# Antibody Fv design against a nucleotidyltransferase domain-containing protein

The target is a nucleotidyltransferase domain-containing protein from a candidate division KSB1 bacterium.

Target sequence: MIVNTIVKHAKAARIILFGSRARQDAHPRSDYDVAIDDPQLTPALLAKLRAELEALPTLLNIDLVWINHAAPVLRHRILSEGKTLYE

Starting Fv, numbered sequentially along each chain: VH: QVQLVQSGAEVKKPGASVKVSCKASGYTFTDYIMHWVRQAPGQGLEWMGWIDPFYDYTNYAQKFQGRVTMTRDTSISTAYMELSRLRSDDTAVYYCARIISDDTGDGAIALAYWGQGTLVTVSS VL: DIQMTQSPSSLSASVGDRVTITCRASQSIDKYLNWYQQKPGKAPKLLIYAASNLQSGVPSRFSGSGSGTDFTLTISSLQPEDFATYYCQQYSNYPFTFGQGTKVEIK

Predicted starting complex, target first:
Amino acid sequence: MIVNTIVKHAKAARIILFGSRARQDAHPRSDYDVAIDDPQLTPALLAKLRAELEALPTLLNIDLVWINHAAPVLRHRILSEGKTLYE
Amino acid sequence: QVQLVQSGAEVKKPGASVKVSCKASGYTFTDYIMHWVRQAPGQGLEWMGWIDPFYDYTNYAQKFQGRVTMTRDTSISTAYMELSRLRSDDTAVYYCARIISDDTGDGAIALAYWGQGTLVTVSS
Amino acid sequence: DIQMTQSPSSLSASVGDRVTITCRASQSIDKYLNWYQQKPGKAPKLLIYAASNLQSGVPSRFSGSGSGTDFTLTISSLQPEDFATYYCQQYSNYPFTFGQGTKVEIK
């Protein structure tokens, strides 16, 4: 569902799950934290992907991060705890 | 304190190449994307591209694709921009610039720290 | 490419005046816009990012507003040190284009 939505618009190099669901300490209603590793992504396409993920038939929030432009603290967290969903 | 120190001014002939260096200090060099921006005399600013020094990824403005190469040497915290097949309209001040510190997932792409600039003059 | 058009190209104003500079994008850029100040012989200085966020160390007389295609930089009370050229820059899509600049001169 998440991966298919992203891949439809972007030939992402890698899609990474991070945060509590990647650490396996998530509550059933915790957010999905997802990163895209794609150096050709744009802020406009990122915004479009976020809008389409928000429209998915789920009550859960899906937080999407572009790792290639993420702030250092966030990038380091994604790299240290992340689980690859797609490559 | 974040500091970007660039190499000195260069004079080149048409057809030559130039390589400008940008030495970073005051932060972890691989943590931040470095942009390159130029400004022709009396003109506005023109974005050339960026390099992510952690992944060694680059993104170049289409105008410079095929002529520009951005590289880095992480052992000396230095970024490089090389422009080949120089023409007289490549005469400009070339800047390196680092993005803002931002802990949000949206990653602001704002150029908070700038080198002093490197004048490259291309003349026959 | 997204064209960024600034207005006016230049202006003269007195110390204490309210100065407004506009920037128009050729297509929507949401809030993905920065403002820079550049003085002669110096590198640009970041003033505003994401349309309205004041960069650390920038005086509060500077403010930014707008979204979509129309953006404004305001200097509420112009000071002598504010004579400079001001540039907007979009970062919504590659290439990250700048406006042509607005030169502010103090009378």

All structures and binding outcomes here are computed predictions, untested by experiment.

## Step 1: heavy-chain F54E

Heavy-chain F54E, in CDR-H2, is expected to reduce affinity relative to the starting design. Phenylalanine rests against target L79, a hydrophobic pairing. The glutamate variant cannot be placed reliably, so the cause is uncertain. F54 stays.

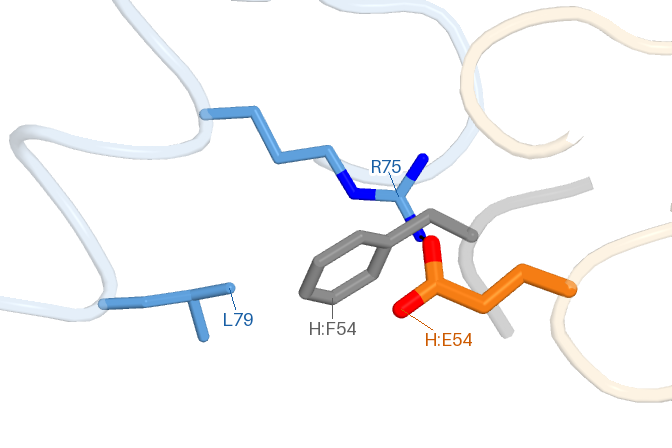
Heavy-chain F54E near target R75 and L79, with the old side chain gray, the new one orange and target residues blue. These views use one predicted model apiece and draw its polar contacts as dashes; the text goes by what most predictions agree on, which may be fewer bonds.

## Step 2: heavy-chain I109N

In CDR-H3, heavy-chain I109N is expected to hurt. Isoleucine fits against target P43, W66 and H69. A polar amide probably suits these rings poorly, although the variant's binding geometry is uncertain. I109 remains.

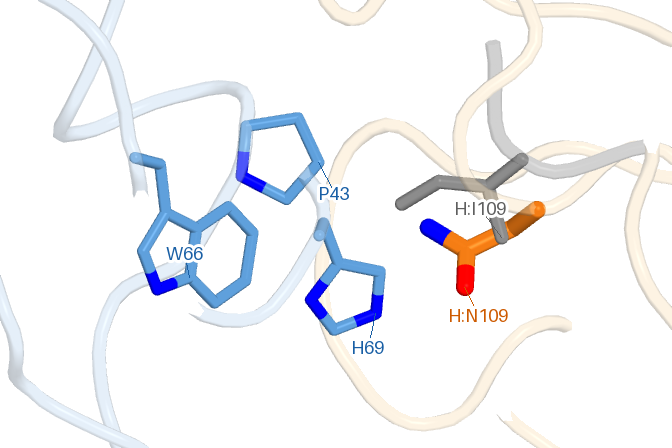
Heavy-chain I109N, overlaid on the earlier pose, with target P43, W66 and H69.

## Step 3: heavy-chain T104W

Heavy-chain T104W, also in CDR-H3, is expected to reduce affinity and is dropped. Threonine only grazes target A71 and L74. Tryptophan may be too bulky here, but there is no dependable model to confirm that.

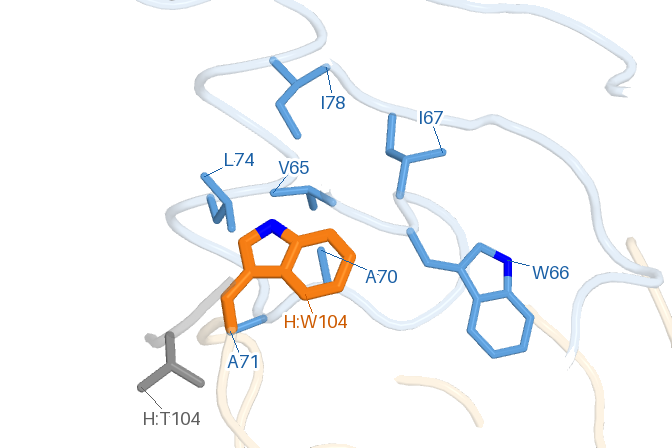
Heavy-chain T104W, overlaid on the earlier pose, with target residues including W66, A71 and L74.

## Step 4: heavy-chain Y55N

Little difference is expected from heavy-chain Y55N in CDR-H2. Tyrosine lies against target L79, whereas asparagine just brushes target D37 and N68, suggesting that the ring's contact contributes little. The starting design stays.

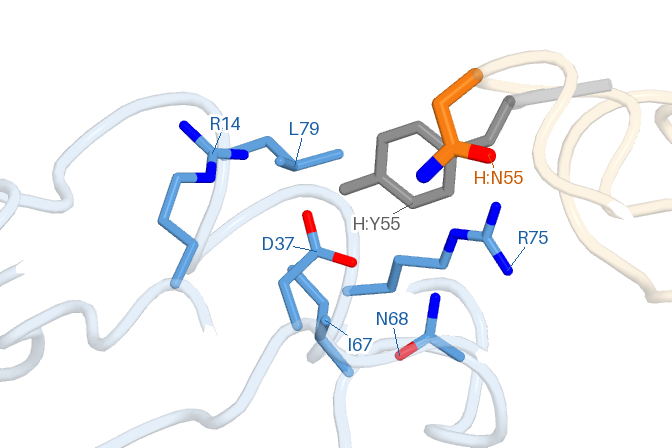
Heavy-chain Y55N with target residues including D37, N68 and L79.

## Step 5: heavy-chain I99E

Heavy-chain I99E, in CDR-H3, is expected to enhance affinity and gives the best design so far. Isoleucine has no lasting target contact, while glutamate hydrogen-bonds to and rests against target H69. Heavy-chain D102 gains a backbone-to-backbone hydrogen bond with target A71, and heavy-chain D103 settles against that alanine. Giving the histidine a polar partner may steady the whole loop.

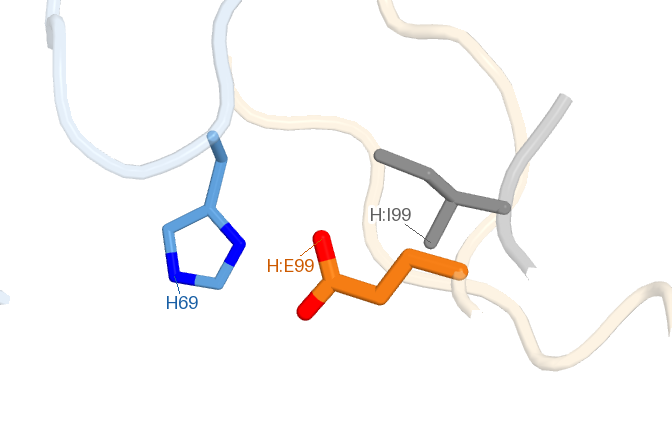
Heavy-chain I99E beside target H69.

## Step 6: heavy-chain D31T

The CDR-H1 change heavy-chain D31T is expected to hurt. Both residues touch target P72, but threonine lacks aspartate's hydrogen bond to target H76, and heavy-chain D103 loses target A71. Removing the carboxylate is a plausible cause. D31 stays.

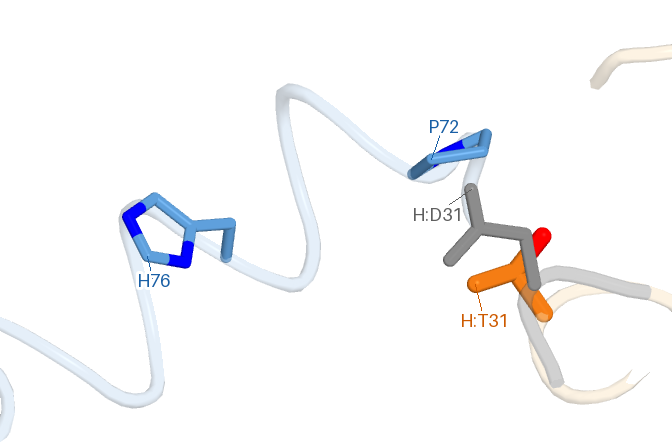
Heavy-chain D31T with target P72 and H76.

## Step 7: heavy-chain W50Q

Heavy-chain W50Q, in CDR-H2, is expected to leave affinity about level and is not adopted. Packing against target P39 gives way to a faint touch on target H69. Heavy-chain D31 gains a salt bridge to target R75, perhaps offsetting losses elsewhere: heavy-chain E99 stops packing against H69, and heavy-chain D102 and D103 lose their contacts with target A71.

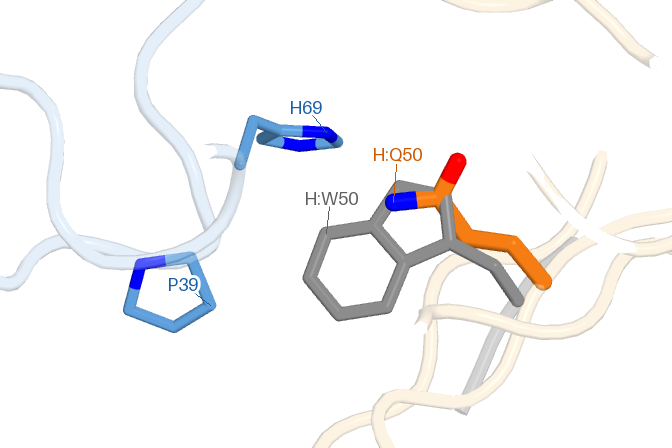
Heavy-chain W50Q with target P39 and H69.

## Step 8: heavy-chain F54E

Made alongside E99, heavy-chain F54E is expected to help and is carried forward. Phenylalanine lies against target R75 and L79, while glutamate only skims R75. Heavy-chain D31 gains a salt bridge to R75 and heavy-chain G105 a backbone-to-backbone hydrogen bond with target W66, though heavy-chain D103 loses target A71. The benefit seems indirect and, given step 1, dependent on the surrounding sequence.

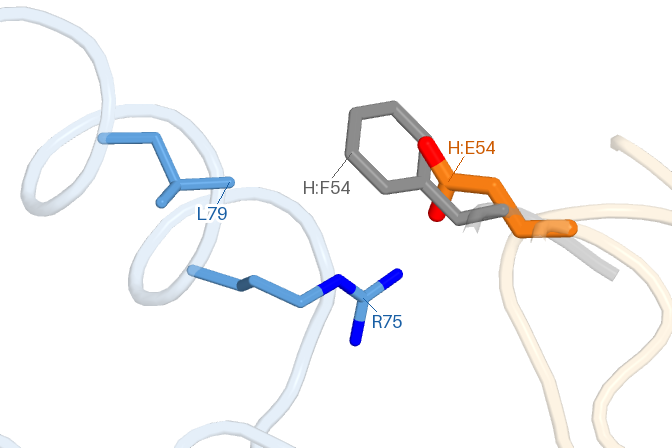
Heavy-chain F54E with target R75 and L79.

## Step 9: light-chain Y32F

Light-chain Y32F, in CDR-L1, is expected to enhance affinity and joins the best design so far. Both rings sit against target P43 and A47, so the contacts do not explain the gain. Possibly this nonpolar patch prefers a ring without a hydroxyl.

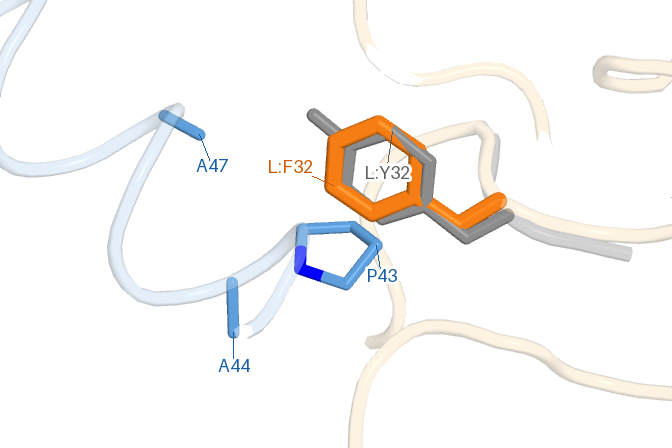
Light-chain Y32F with target P43, A44 and A47.

## Step 10: heavy-chain D31N

Heavy-chain D31N is expected to reduce affinity sharply. The contacts show no reason: both residues touch target P72 and hydrogen-bond through their backbone to target R75. Since asparagine has nearly aspartate's shape, losing negative charge near that arginine may be responsible. D31 is retained.

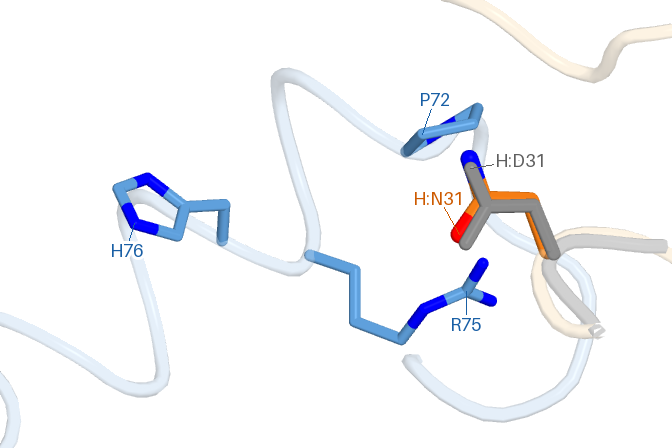
Heavy-chain D31N with target P72, R75 and H76.

## Step 11: heavy-chain Y57E

Predicted affinity holds roughly steady with heavy-chain Y57E in CDR-H2. Glutamate leans on target P39 as tyrosine does, so this contact apparently needs no aromatic ring. Y57 remains.

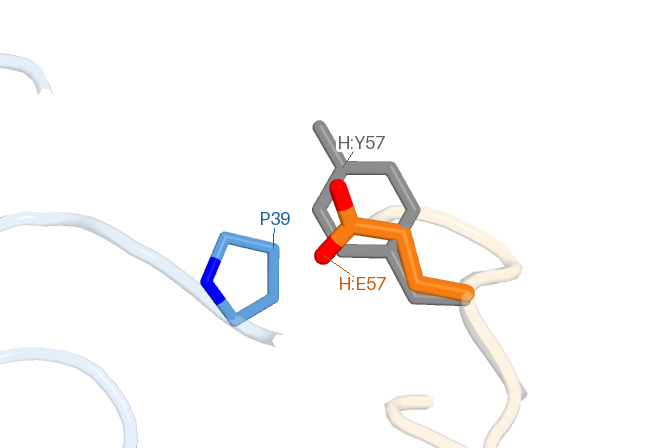
Heavy-chain Y57E beside target P39.

## Step 12: heavy-chain G107P

Heavy-chain G107P, in CDR-H3, is expected to hurt and is set aside. Glycine lightly touches target P43, L46 and W66, and proline presses against the last two. Although heavy-chain D31 gains a hydrogen bond to target H76, heavy-chain E99 loses its packing against target H69, and heavy-chain G105 and D106 lose backbone hydrogen bonds to target W66 and R50, respectively. Replacing glycine may distort the loop.

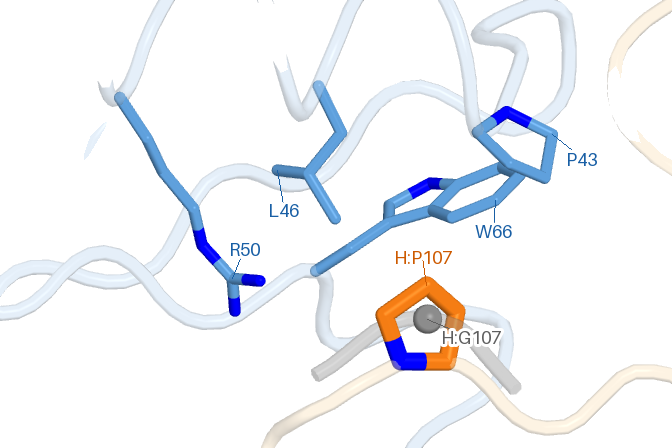
Heavy-chain G107P with target P43, L46, R50 and W66.

## Step 13: heavy-chain G107Q

At the same position, heavy-chain G107Q is expected to hurt badly. Glutamine goes beyond glycine's light contacts, hydrogen-bonding to target R50 and the W66 backbone and lying against target V65 and W66. Heavy-chain D31 again bonds to target H76. Yet heavy-chain E99 loses its packing, and heavy-chain D102 and G105 lose their backbone bonds with target A71 and W66. A side chain here seems to cost the loop more than it adds, and G107 stays.

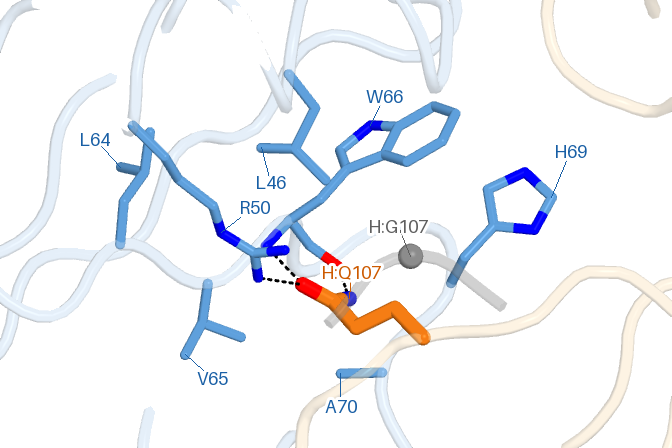
Heavy-chain G107Q with target residues including R50, V65 and W66.

## Step 14: light-chain F32R

Light-chain F32R is expected to reduce affinity. Arginine keeps target P43 but trades A47 for A44. On the heavy chain, G105 loses its bond to target W66, D106 its salt bridge to target R50, and I109 its contact with P43. A long, charged side chain probably fits this nonpolar helical surface poorly. F32 is kept.

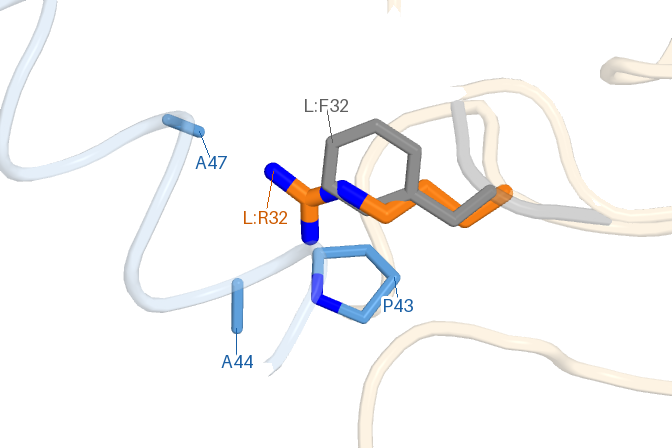
Light-chain F32R with target P43, A44 and A47.

## Step 15: heavy-chain Y55L

A large reduction in affinity is expected from heavy-chain Y55L, which is discarded. Neither residue contacts the target consistently in this design, and heavy-chain E54 even gains a salt bridge to target R75. The contacts leave this result unexplained.

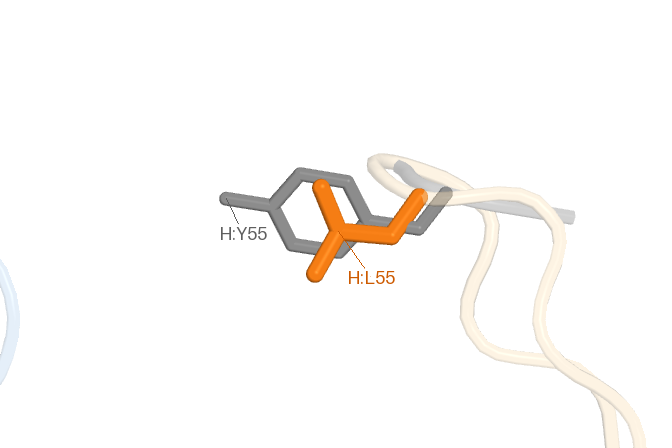
Heavy-chain Y55L, with no target residue near enough to draw.

## Step 16: heavy-chain E99D

Heavy-chain E99D is expected to reduce affinity greatly. Aspartate still hydrogen-bonds to target H69 but no longer packs against it. Heavy-chain G105 and D106 lose backbone bonds to target W66 and R50, and light-chain F32 loses target A47. New polar contacts from heavy-chain D31, heavy-chain E54 and light-chain Y94 to target H76, R75 and P39, respectively, do not compensate. The shorter side chain may pull the loop out of position. E99 stays.

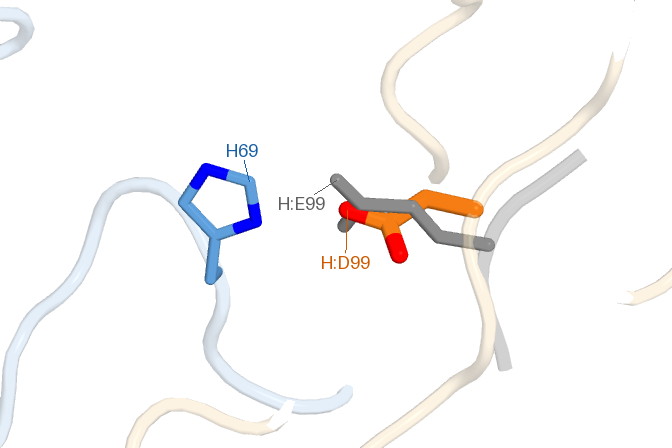
Heavy-chain E99D beside target H69.

## Step 17: heavy-chain D31E

Heavy-chain D31E is expected to be roughly neutral, so D31 remains. Glutamate preserves the contact with target P72 and the backbone hydrogen bond to target R75. Together with threonine and asparagine, this suggests that charge matters more than length here.

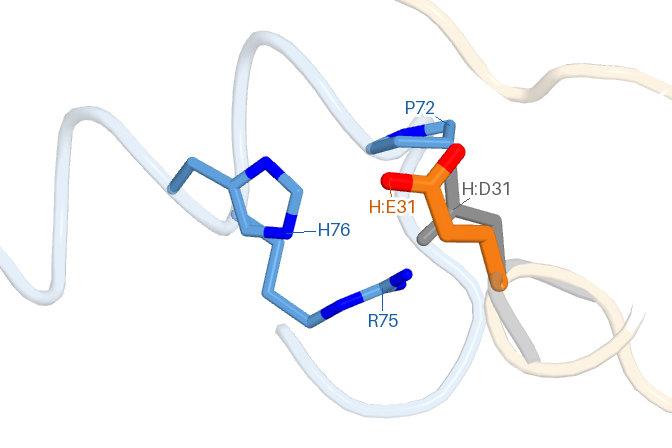
Heavy-chain D31E with target P72, R75 and H76.

## Step 18: light-chain Y91L

In CDR-L3, light-chain Y91L is expected to hurt severely and is dropped. Tyrosine rests on target P43, which leucine scarcely reaches. Heavy-chain D102 shifts its backbone bond from target A71 to H69, heavy-chain E99 loses its packing, and heavy-chain G105 loses its bond to target W66. Heavy-chain S101 picks up A71, and light-chain Y94 bonds to the target L41 backbone. The ring may hold the wider interface in alignment.

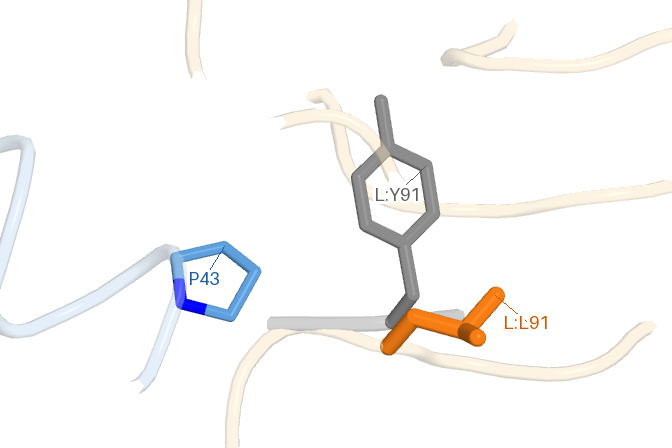
Light-chain Y91L beside target P43.

## The resulting design

The best design overall comes from step 9 and carries heavy-chain I99E, heavy-chain F54E and light-chain Y32F. Together they are expected to enhance affinity greatly over the start.

Final sequence: VH: QVQLVQSGAEVKKPGASVKVSCKASGYTFTDYIMHWVRQAPGQGLEWMGWIDPEYDYTNYAQKFQGRVTMTRDTSISTAYMELSRLRSDDTAVYYCAREISDDTGDGAIALAYWGQGTLVTVSS VL: DIQMTQSPSSLSASVGDRVTITCRASQSIDKFLNWYQQKPGKAPKLLIYAASNLQSGVPSRFSGSGSGTDFTLTISSLQPEDFATYYCQQYSNYPFTFGQGTKVEIK

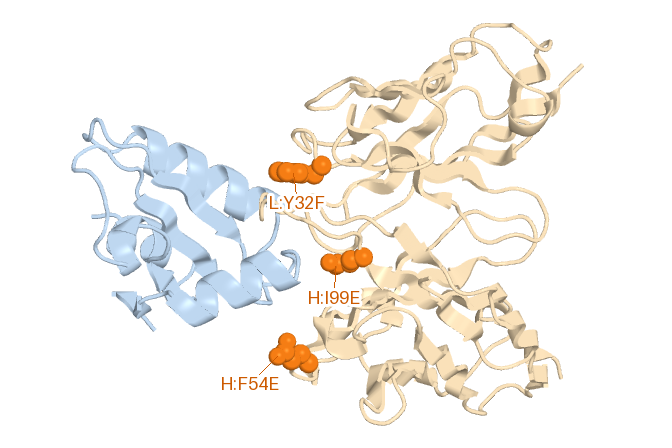
The whole final complex, with the target pale blue, the binder pale orange and side chains that differ from the start as orange spheres.

## What this target wants from a binder

The predictions favor an interface built around heavy-chain CDR-H3: glutamate at 99 for target H69, hydrophobic isoleucine at 109 for target P43, W66 and H69, and glycine at 107. That loop also supplies a salt bridge from D106 to target R50, and backbone bonds from D102 and G105 to target A71 and W66.

Around it, they favor aromatic rings at light-chain 32 and 91 against target P43, with phenylalanine preferred at 32, and an acidic residue at heavy-chain 31 near target R75. Glutamate at heavy-chain 54 is favored only once heavy-chain E99 is present. Heavy-chain 50 and 57 appear more tolerant.

On the heavy chain, the predictions argue against shortening E99, neutralizing D31, replacing G107, or placing asparagine at 109, tryptophan at 104 or leucine at 55. On the light chain, they disfavor arginine at 32 and leucine at 91. Extra contacts tend not to improve predicted affinity when they cost CDR-H3 its backbone hydrogen bonds.